# A nanobody against the acetolactate synthase small subunit: questions at the interface

Target, acetolactate synthase small subunit from Gallaecimonas (possibly one domain of it): MTESTLYITLRPAPAALERLLRLVRHRGFQLTQVQWHPQGVRLSVKHEHPLSHLTRQLEKLADVVSLTEEAV

Starting binder, a nanobody, numbered sequentially along the chain: EVQLVESGGGLVQPGGSLRLSCAASDYISDDSLTGWYRQAPGKGREFVAAIFRDGVTVYADSVKGRFTISRDNSKNTVYLQMNSLRAEDTAVYYCAATDLDDDLRKYWGQGTQVTVSS

Folding the sequences together gives this model.
Amino acid sequence: MTESTLYITLRPAPAALERLLRLVRHRGFQLTQVQWHPQGVRLSVKHEHPLSHLTRQLEKLADVVSLTEEAV
Amino acid sequence: EVQLVESGGGLVQPGGSLRLSCAASDYISDDSLTGWYRQAPGKGREFVAAIFRDGVTVYADSVKGRFTISRDNSKNTVYLQMNSLRAEDTAVYYCAATDLDDDLRKYWGQGTQVTVSS
């Protein structure tokens, strides 16, 4: 099981964090750390599926401006 | 209808501590997120911290390392331990719960005042 960290820039919108977290949990990625700030979120997930399965879905959210995988 | 009841607010000196509690009157869902937002005078409401029913925590960057959120399953209660309080933490703190299984339906408490003043 791999752990990955994403930095996601979000539009300032009501419930943007909650919609993002719902998507991650529905896709079976295990959240381990979530750090919120006004312009986005830094999150870590444990996963057995390829990370691209999650990131492609995240990039489709209207709230998401950009997404970057942090280097290890 | 789920009701959220907050307690624990008050007046403290800078560097002090307070513990907020949020008790839910009933079960919400298996995938619910409960925590706090705060609103200082003249500012918008901002996210502080929250915890999922399975124990996964979410923190605002501004409070990480100073605030700890936790949950007591036997009391259906979520706690926010606030340490190293600063003047900028002064705000009304609102408990909120979001039901991820019910279209992100959100429940709000009435708010409790936290004042950090020398």
């Amino acid at each position: 099981m791999t752990e990955s960290t994403l930095y996601i820039t979000l539009r300032p919108a009501p419930a943007a964090l909650e919609r993002l977290l719902r998507l991650v949990r529905h896709r079976g990625f295990q959240l381990t750390q979530v750090q919120w700030h006004p312009q986005g979120v830094r999150l870590s997930v444990k996963h057995e599926h390829p990370l691209s399965h999650l990131t492609r879905q995240l990039e489709k959210l209207a709230d998401v401006v950009s997404l970057t995988e942090e280097a290890v | 209808e789920v009701q959220l009841v907050e307690s624990g607010g008050g007046l403290v000196q800078p560097g002090g501590s307070l513990r907020l509690s949020c008790a839910a009157s009933d079960y919400i869902s298996d995938d619910s997120l409960t925590g706090w937002y705060r609103q200082a005078p003249g500012k918008g409401r901002e996210f502080v911290a929250a915890i999922f029913r399975d124990g996964v925590t979410v923190y605002a960057d501004s409070v990480k390392g100073r605030f700890t959120i936790s949950r007591d399953n036997s009391k259906n209660t979520v706690y926010l331990q606030m340490n190293s309080l600063r003047a900028e933490d002064t705000a009304v703190y609102y408990c909120a719960a979001t039901d991820l299984d019910d279209d992100l339906r959100k429940y709000w408490g009435q708010g409790t005042q936290v004042t950090v003043s020398s």

Every structure and every binding outcome below is a computational estimate drawn from predicted interfaces; none has been measured.

## CDR1 and CDR3 near Leu21 and Glu18

Q: If leucine 33 to tryptophan and lysine 106 to arginine were the only differences from the reference, here the starting binder, would predicted binding remain the same?

A: No, it is predicted to decrease by a large margin, and the reference stays. In the reference, the binder's Leu33, in CDR1, makes only light contact with the target's Leu21, while Lys106, in CDR3, forms a salt bridge with the target's Glu18. The candidate has no reliably predicted placement, so its new contacts cannot be read. Arginine keeps lysine's positive charge, whereas tryptophan is far bulkier than leucine and may be hard to accommodate. The two substitutions come together, however, so neither can be blamed alone.

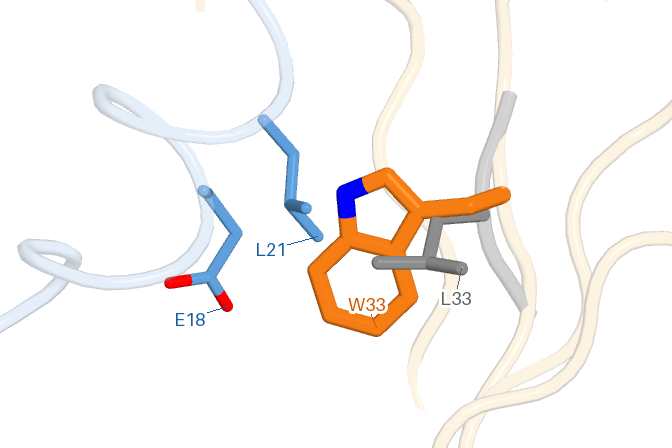
Leucine 33 to tryptophan, laid onto the earlier design's pose, with the old side chain in gray, the new one in orange and the target's Glu18 and Leu21 in blue. Dashes in these pictures mark polar contacts in a single prediction; only those that persist from model to model count as bonds in the text.

Q: Is the threonine 98 to asparagine candidate predicted to strengthen or weaken binding to the target?

A: It is predicted to weaken it, and by a lot, so the reference is unchanged. Thr98 sits in the binder's CDR3 and rests against the target's Glu18. With asparagine there, the model no longer gives a trustworthy pose, and the fate of that contact is unknown. Asparagine is more polar than threonine and lacks its methyl group, so a likely reason is that it offers less nonpolar surface at this spot.

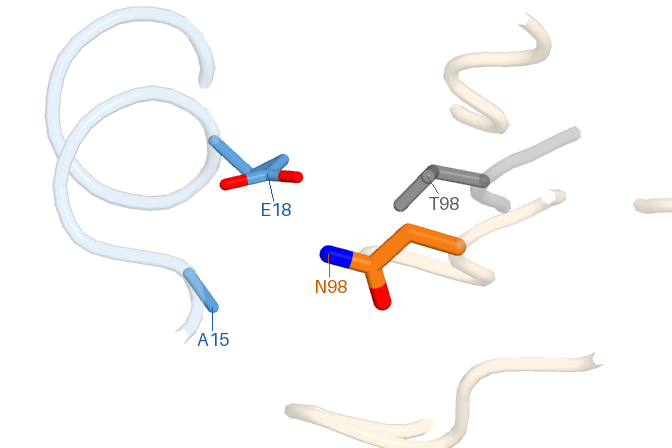
Threonine 98 to asparagine, shown with the target's Ala15 and Glu18.

Q: Can the candidate with threonine 98 to phenylalanine and lysine 106 to glutamine out-bind the reference in the predictions?

A: Yes, it can; predicted binding is plainly better, and this candidate becomes the new reference. Phe98 lies against the target's Glu18, as Thr98 does before it. Gln106 gives up the salt bridge that Lys106 makes with Glu18 and keeps only a slight contact with the target's Ala15. Elsewhere, the binder's Glu46 and Ala60 now meet the target's Trp36, and Phe52 reaches Leu31. The larger aromatic surface at 98 may help offset the lost salt bridge, but the pair is not separated, so the credit remains shared.

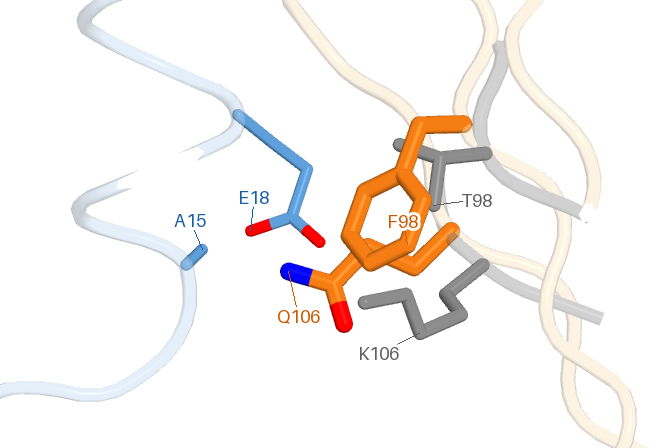
Threonine 98 to phenylalanine and lysine 106 to glutamine, shown with the target's Ala15 and Glu18.

## CDR2 and CDR3 facing the helix arginines

Q: Answer with up, down, or flat: how does the candidate with aspartate 54 to glutamate and valine 56 to proline affect predicted binding?

A: Down, and far down; the reference stays. Both residues belong to the binder's CDR2. Asp54 forms a salt bridge with the target's Arg25, and Val56 lightly touches Arg25 and Leu31. The candidate's pose is too uncertain to show what replaces these contacts. Glutamate keeps the negative charge but is longer, and proline is more rigid than valine. Either change could disturb the fit, and this candidate cannot say which matters.

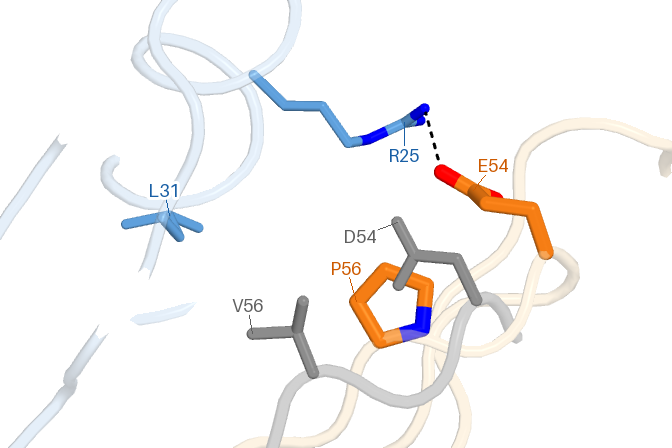
Aspartate 54 to glutamate and valine 56 to proline, shown with the target's Arg25 and Leu31.

Q: Claim: the candidate with aspartate 54 to tryptophan and leucine 104 to tyrosine is a better predicted binder than the reference. Agree or disagree?

A: Disagree; it is predicted to bind far worse, and the reference is kept. Asp54, in CDR2, pairs with the target's Arg25 through opposite charges. Leu104, in CDR3, lies against Glu18, Arg19 and Arg22 of the target. No dependable pose emerges for the candidate. Tryptophan carries no charge, so losing the salt bridge to Arg25 is a plausible cause, although the change at 104 may contribute as well.

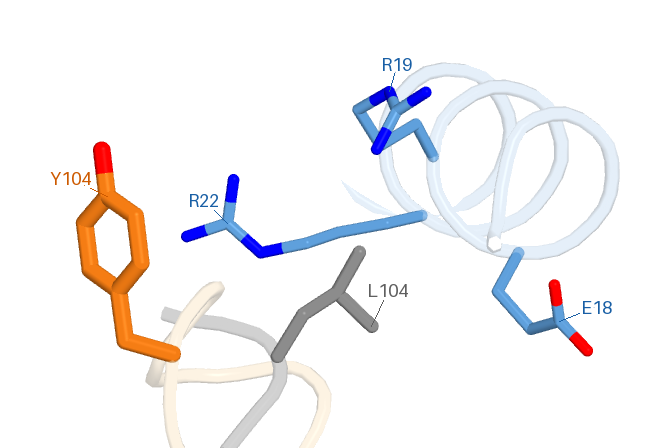
Leucine 104 to tyrosine, laid onto the earlier design's pose, with the target's Glu18, Arg19 and Arg22.

## CDR3 along Glu18 and Arg22

Q: If leucine 100 to tyrosine were the only difference from the reference, would predicted binding remain the same?

A: No, it is predicted to decrease sharply, so the reference holds. Leu100, in CDR3, covers part of the target's Arg22 and also hydrogen-bonds to it through the binder's own backbone. Tyr100 still lies against Arg22, and its side chain gains a hydrogen bond to the backbone of Glu18. The backbone bond to Arg22 disappears, though, and the neighbouring Leu104 loses its contact with Arg22. The bulkier tyrosine probably shifts this part of the loop, at a cost the new hydrogen bond does not repay.

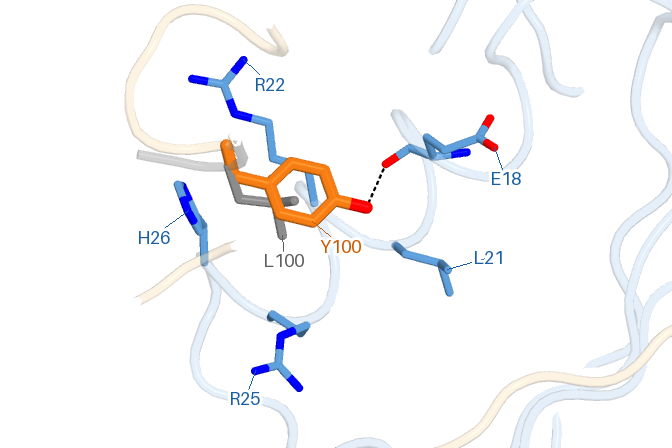
Leucine 100 to tyrosine, shown with the target's Glu18, Leu21, Arg22, Arg25 and His26.

Q: Is the phenylalanine 98 to glutamate candidate predicted to strengthen or weaken binding to the target?

A: It is predicted to weaken it greatly; the reference keeps phenylalanine. Phe98 rests on the target's Glu18 from the binder's CDR3. Glutamate removes that aromatic surface and puts a second negative charge near Glu18, so repulsion between like charges may add to the loss. The model finds no settled pose for the candidate, which leaves the actual new contacts unknown.

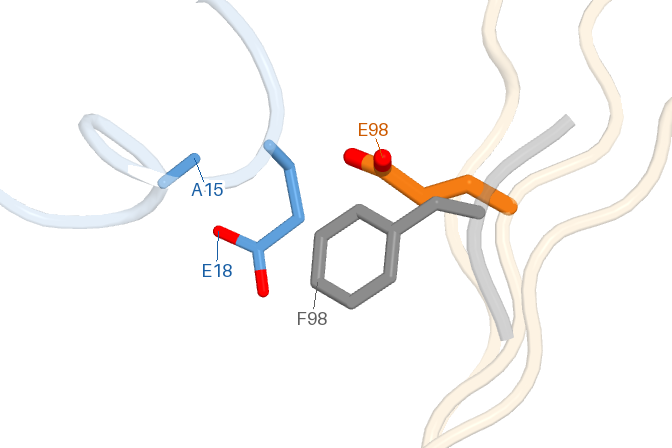
Phenylalanine 98 to glutamate, laid onto the earlier design's pose, with the target's Ala15 and Glu18.

## CDR2 beside the target strand

Q: Can the valine 58 to isoleucine candidate out-bind the reference in the predictions?

A: No, it falls short; predicted binding is plainly worse, and the reference stays. Val58, in CDR2, sits against the target's Val34. Isoleucine keeps that contact and adds one with Leu21, yet the adjacent Tyr59 loses its backbone-to-backbone hydrogen bond with Val34. Isoleucine is slightly larger than valine, and the extra bulk may push the strand pairing out of place.

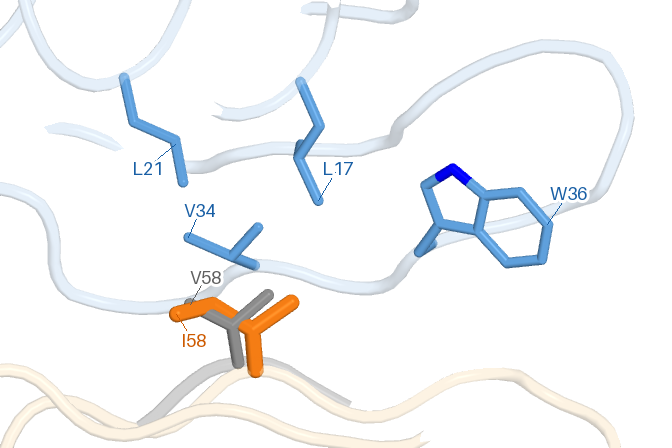
Valine 58 to isoleucine, shown with the target's Leu17, Leu21, Val34 and Trp36.

Q: Answer with up, down, or flat: how does the tyrosine 59 to glutamine candidate affect predicted binding?

A: Up, clearly, and the candidate becomes the new reference. At position 59 in CDR2, the binder's backbone pairs with the backbones of the target's Val34 and Trp36. Those bonds survive the substitution. Gln59 adds two hydrogen bonds to the target's Gln35, one from the binder's backbone and one from the new side chain. A polar side chain facing a polar residue, with the backbone pairing intact, is a reasonable explanation for the gain.

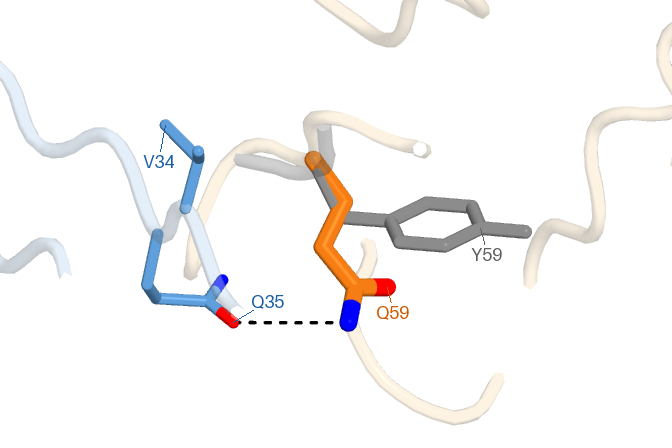
Tyrosine 59 to glutamine, shown with the target's Val34 and Gln35.

## CDR1 and CDR2 around Arg25

Q: Claim: the aspartate 31 to glutamine candidate is a better predicted binder than the reference. Agree or disagree?

A: Disagree; it is predicted to bind far worse, and the reference does not change. Asp31, in CDR1, forms a salt bridge with the target's Arg25, the same arginine that Asp54 engages from CDR2. Glutamine is polar but uncharged, so it cannot replace that salt bridge, which probably explains much of the fall. The candidate's own pose is too unsure to show what Gln31 does instead.

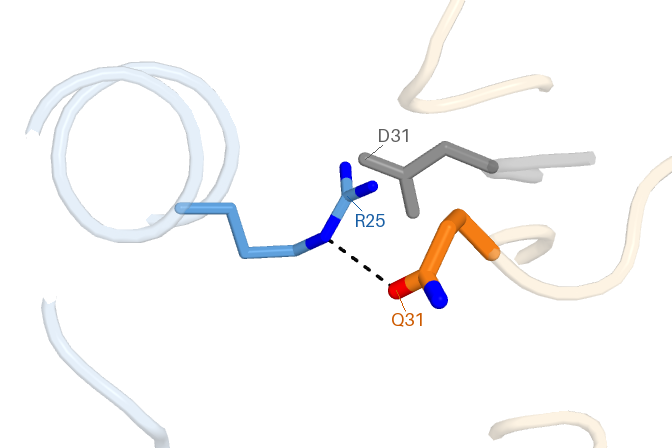
Aspartate 31 to glutamine, shown with the target's Arg25.

Q: If phenylalanine 52 to glutamate and phenylalanine 98 to lysine were the only differences from the reference, would predicted binding remain the same?

A: No, it is expected to decrease by a large margin; the reference is retained. Phe52, in CDR2, lies across the target's Leu21, Arg25 and Leu31, and Phe98, in CDR3, covers Glu18. Each new charge is opposite to a charged target residue nearby, but the candidate still has no reliable pose. Losing two aromatic surfaces at once is a likely cause, and the separate contributions cannot be told apart.

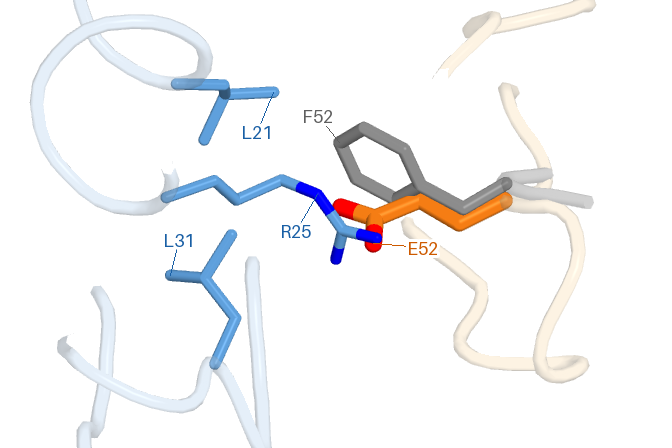
Phenylalanine 52 to glutamate, laid onto the earlier design's pose, with the target's Leu21, Arg25 and Leu31.

Q: Is the candidate with phenylalanine 52 to tyrosine and leucine 100 to glutamate predicted to strengthen or weaken binding to the target?

A: It is predicted to weaken it severely, so the reference stands. Tyr52 keeps contact with the target's Leu21 and Arg25 but loses Leu31. Glu100 still lies against Arg22, while the binder's backbone at 100 loses its hydrogen bonds to Arg22 and His26. The binder's Asp103 gains a salt bridge with Arg22, and Asp61 loses its hydrogen bond to Gln35. Replacing nonpolar leucine with a charged residue may unsettle the loop, but the two substitutions remain entangled.

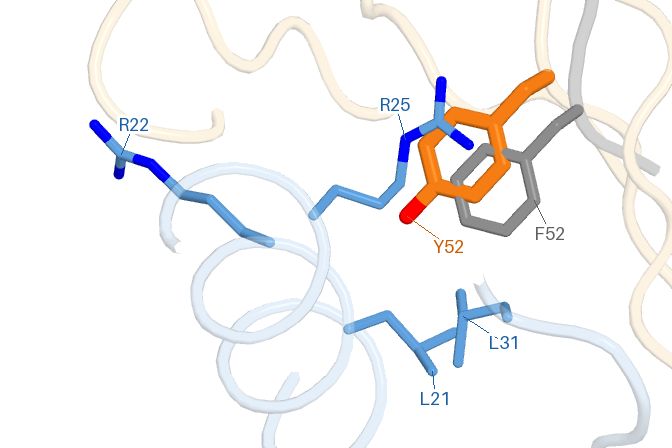
Phenylalanine 52 to tyrosine, shown with the target's Leu21, Arg22, Arg25 and Leu31.

## CDR3 from Ala15 to Arg22

Q: Can the phenylalanine 98 to glutamine candidate out-bind the reference in the predictions?

A: No, it falls far short, and Phe98 stays in the reference. Gln98 still touches the target's Glu18, but the backbone of the binder's Leu100 loses its hydrogen bond to His26. Glutamine is polar and has no aromatic ring, so it probably covers Glu18 less well, even though a contact remains.

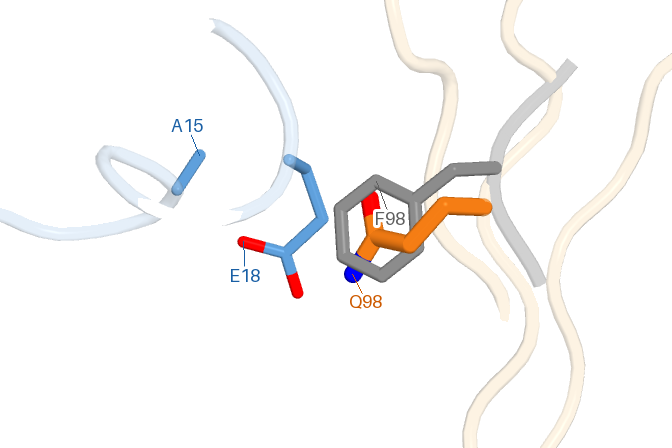
Phenylalanine 98 to glutamine, shown with the target's Ala15 and Glu18.

Q: Answer with up, down, or flat: how does the glutamine 106 to isoleucine candidate affect predicted binding?

A: Down, by a large margin; the reference keeps glutamine. Before and after the substitution, residue 106 in CDR3 makes only a faint contact with the target's Ala15. The contacts therefore do not explain the size of the drop.

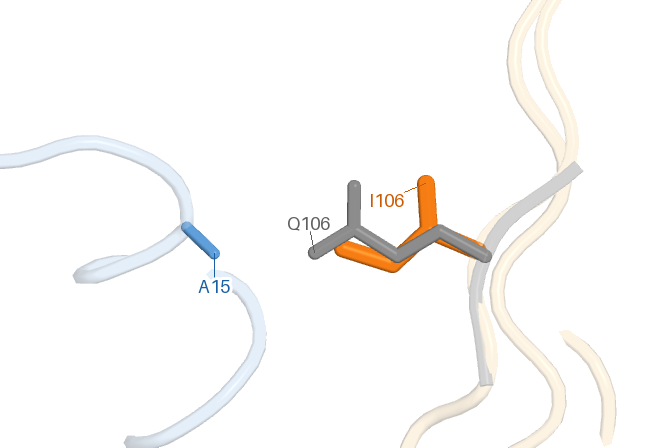
Glutamine 106 to isoleucine, shown with the target's Ala15.

Q: Claim: the candidate with leucine 100 to tyrosine and leucine 104 to tyrosine is a better predicted binder than the reference. Agree or disagree?

A: Disagree; it is predicted to bind far worse, and the reference remains. Leu100 lies on the target's Arg22, with backbone hydrogen bonds to Arg22 and His26, while Leu104 spans Glu18, Arg19 and Arg22. The candidate's pose is unreliable, so the replacement contacts are unknown. Tyrosine at 100 is also predicted to be harmful by itself, so its bulk may account for much of this result; the share due to Tyr104 is unresolved.

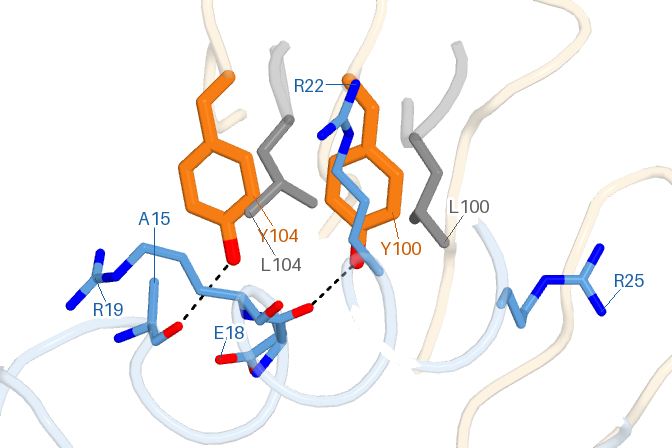
Leucine 100 to tyrosine and leucine 104 to tyrosine, shown with the target's Ala15, Glu18, Arg19, Arg22 and Arg25.

## CDR2 at position 57

Q: If threonine 57 to glutamate were the only difference from the reference, would predicted binding remain the same?

A: No, it is predicted to increase plainly, and this candidate becomes the reference. Residue 57, in CDR2, only grazes the target's Val34, both as threonine and as glutamate. The new negative charge forms no identified bond with the target, so the contacts leave the improvement unexplained.

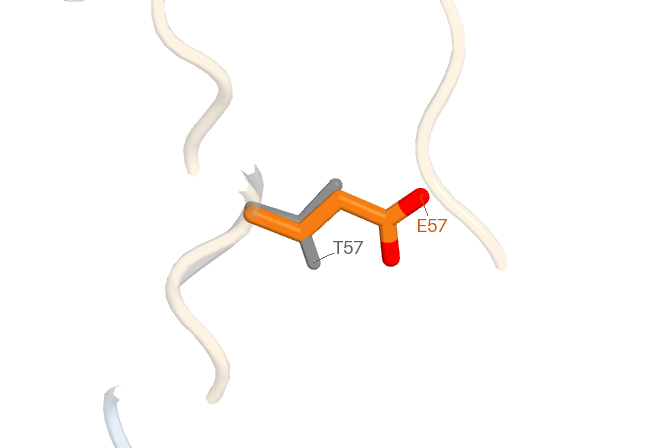
Threonine 57 to glutamate, with no target residue close enough to be drawn.

## The whole interface

The last reference is the best design overall, and its binding is predicted to be far better than the starting binder's. It carries glutamate 57, glutamine 59, phenylalanine 98 and glutamine 106.

Final binder: EVQLVESGGGLVQPGGSLRLSCAASDYISDDSLTGWYRQAPGKGREFVAAIFRDGVEVQADSVKGRFTISRDNSKNTVYLQMNSLRAEDTAVYYCAAFDLDDDLRQYWGQGTQVTVSS

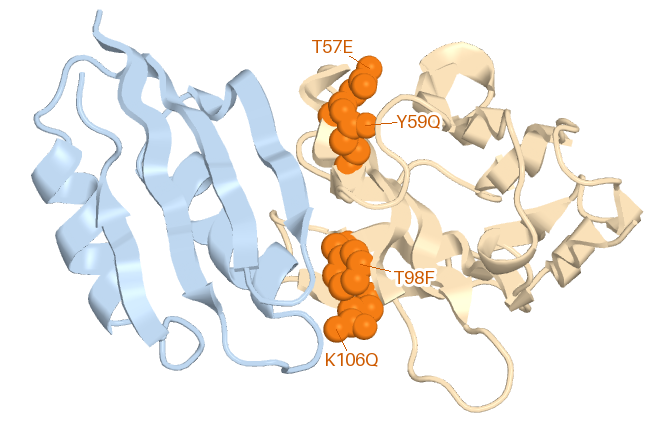
The whole final complex, with the target in pale blue, the binder in pale orange and the side chains that differ from the start as orange spheres.

Q: What does this target want from a binder?

A: The predictions favor negative charge facing Arg25. Asp31 and Asp54 both form salt bridges there, and uncharged glutamine at 31 is costly. At 54, glutamate and tryptophan also fare badly, though each is tested alongside another substitution.

Next to Glu18, they favor a broad aromatic side chain at 98. Asparagine, glutamate and glutamine are all predicted to be poor there, and lysine fails in a paired candidate. The benefit of phenylalanine itself arrives together with glutamine 106. At 106, isoleucine is best avoided, for reasons the contacts do not show.

Around Arg22, leucine is favored at 100, and tyrosine there is a clear risk. Leu104 looks worth keeping, but its replacement is never tested alone. Phe52 covers Leu21, Arg25 and Leu31, and the evidence for keeping it likewise comes only from paired substitutions.

Along the strand from Val34 to Trp36, the predictions favor preserving the backbone pairing: compact valine at 58 and polar glutamine at 59, beside Gln35. Glutamate at 57 is also favored, without a clear contact to explain it. Framework residues Tyr37, Phe47 and Asp61 contact Glu18, Leu17 with Trp36, and the strand, respectively; they are never varied, so their importance is inferred from the modelled contacts alone.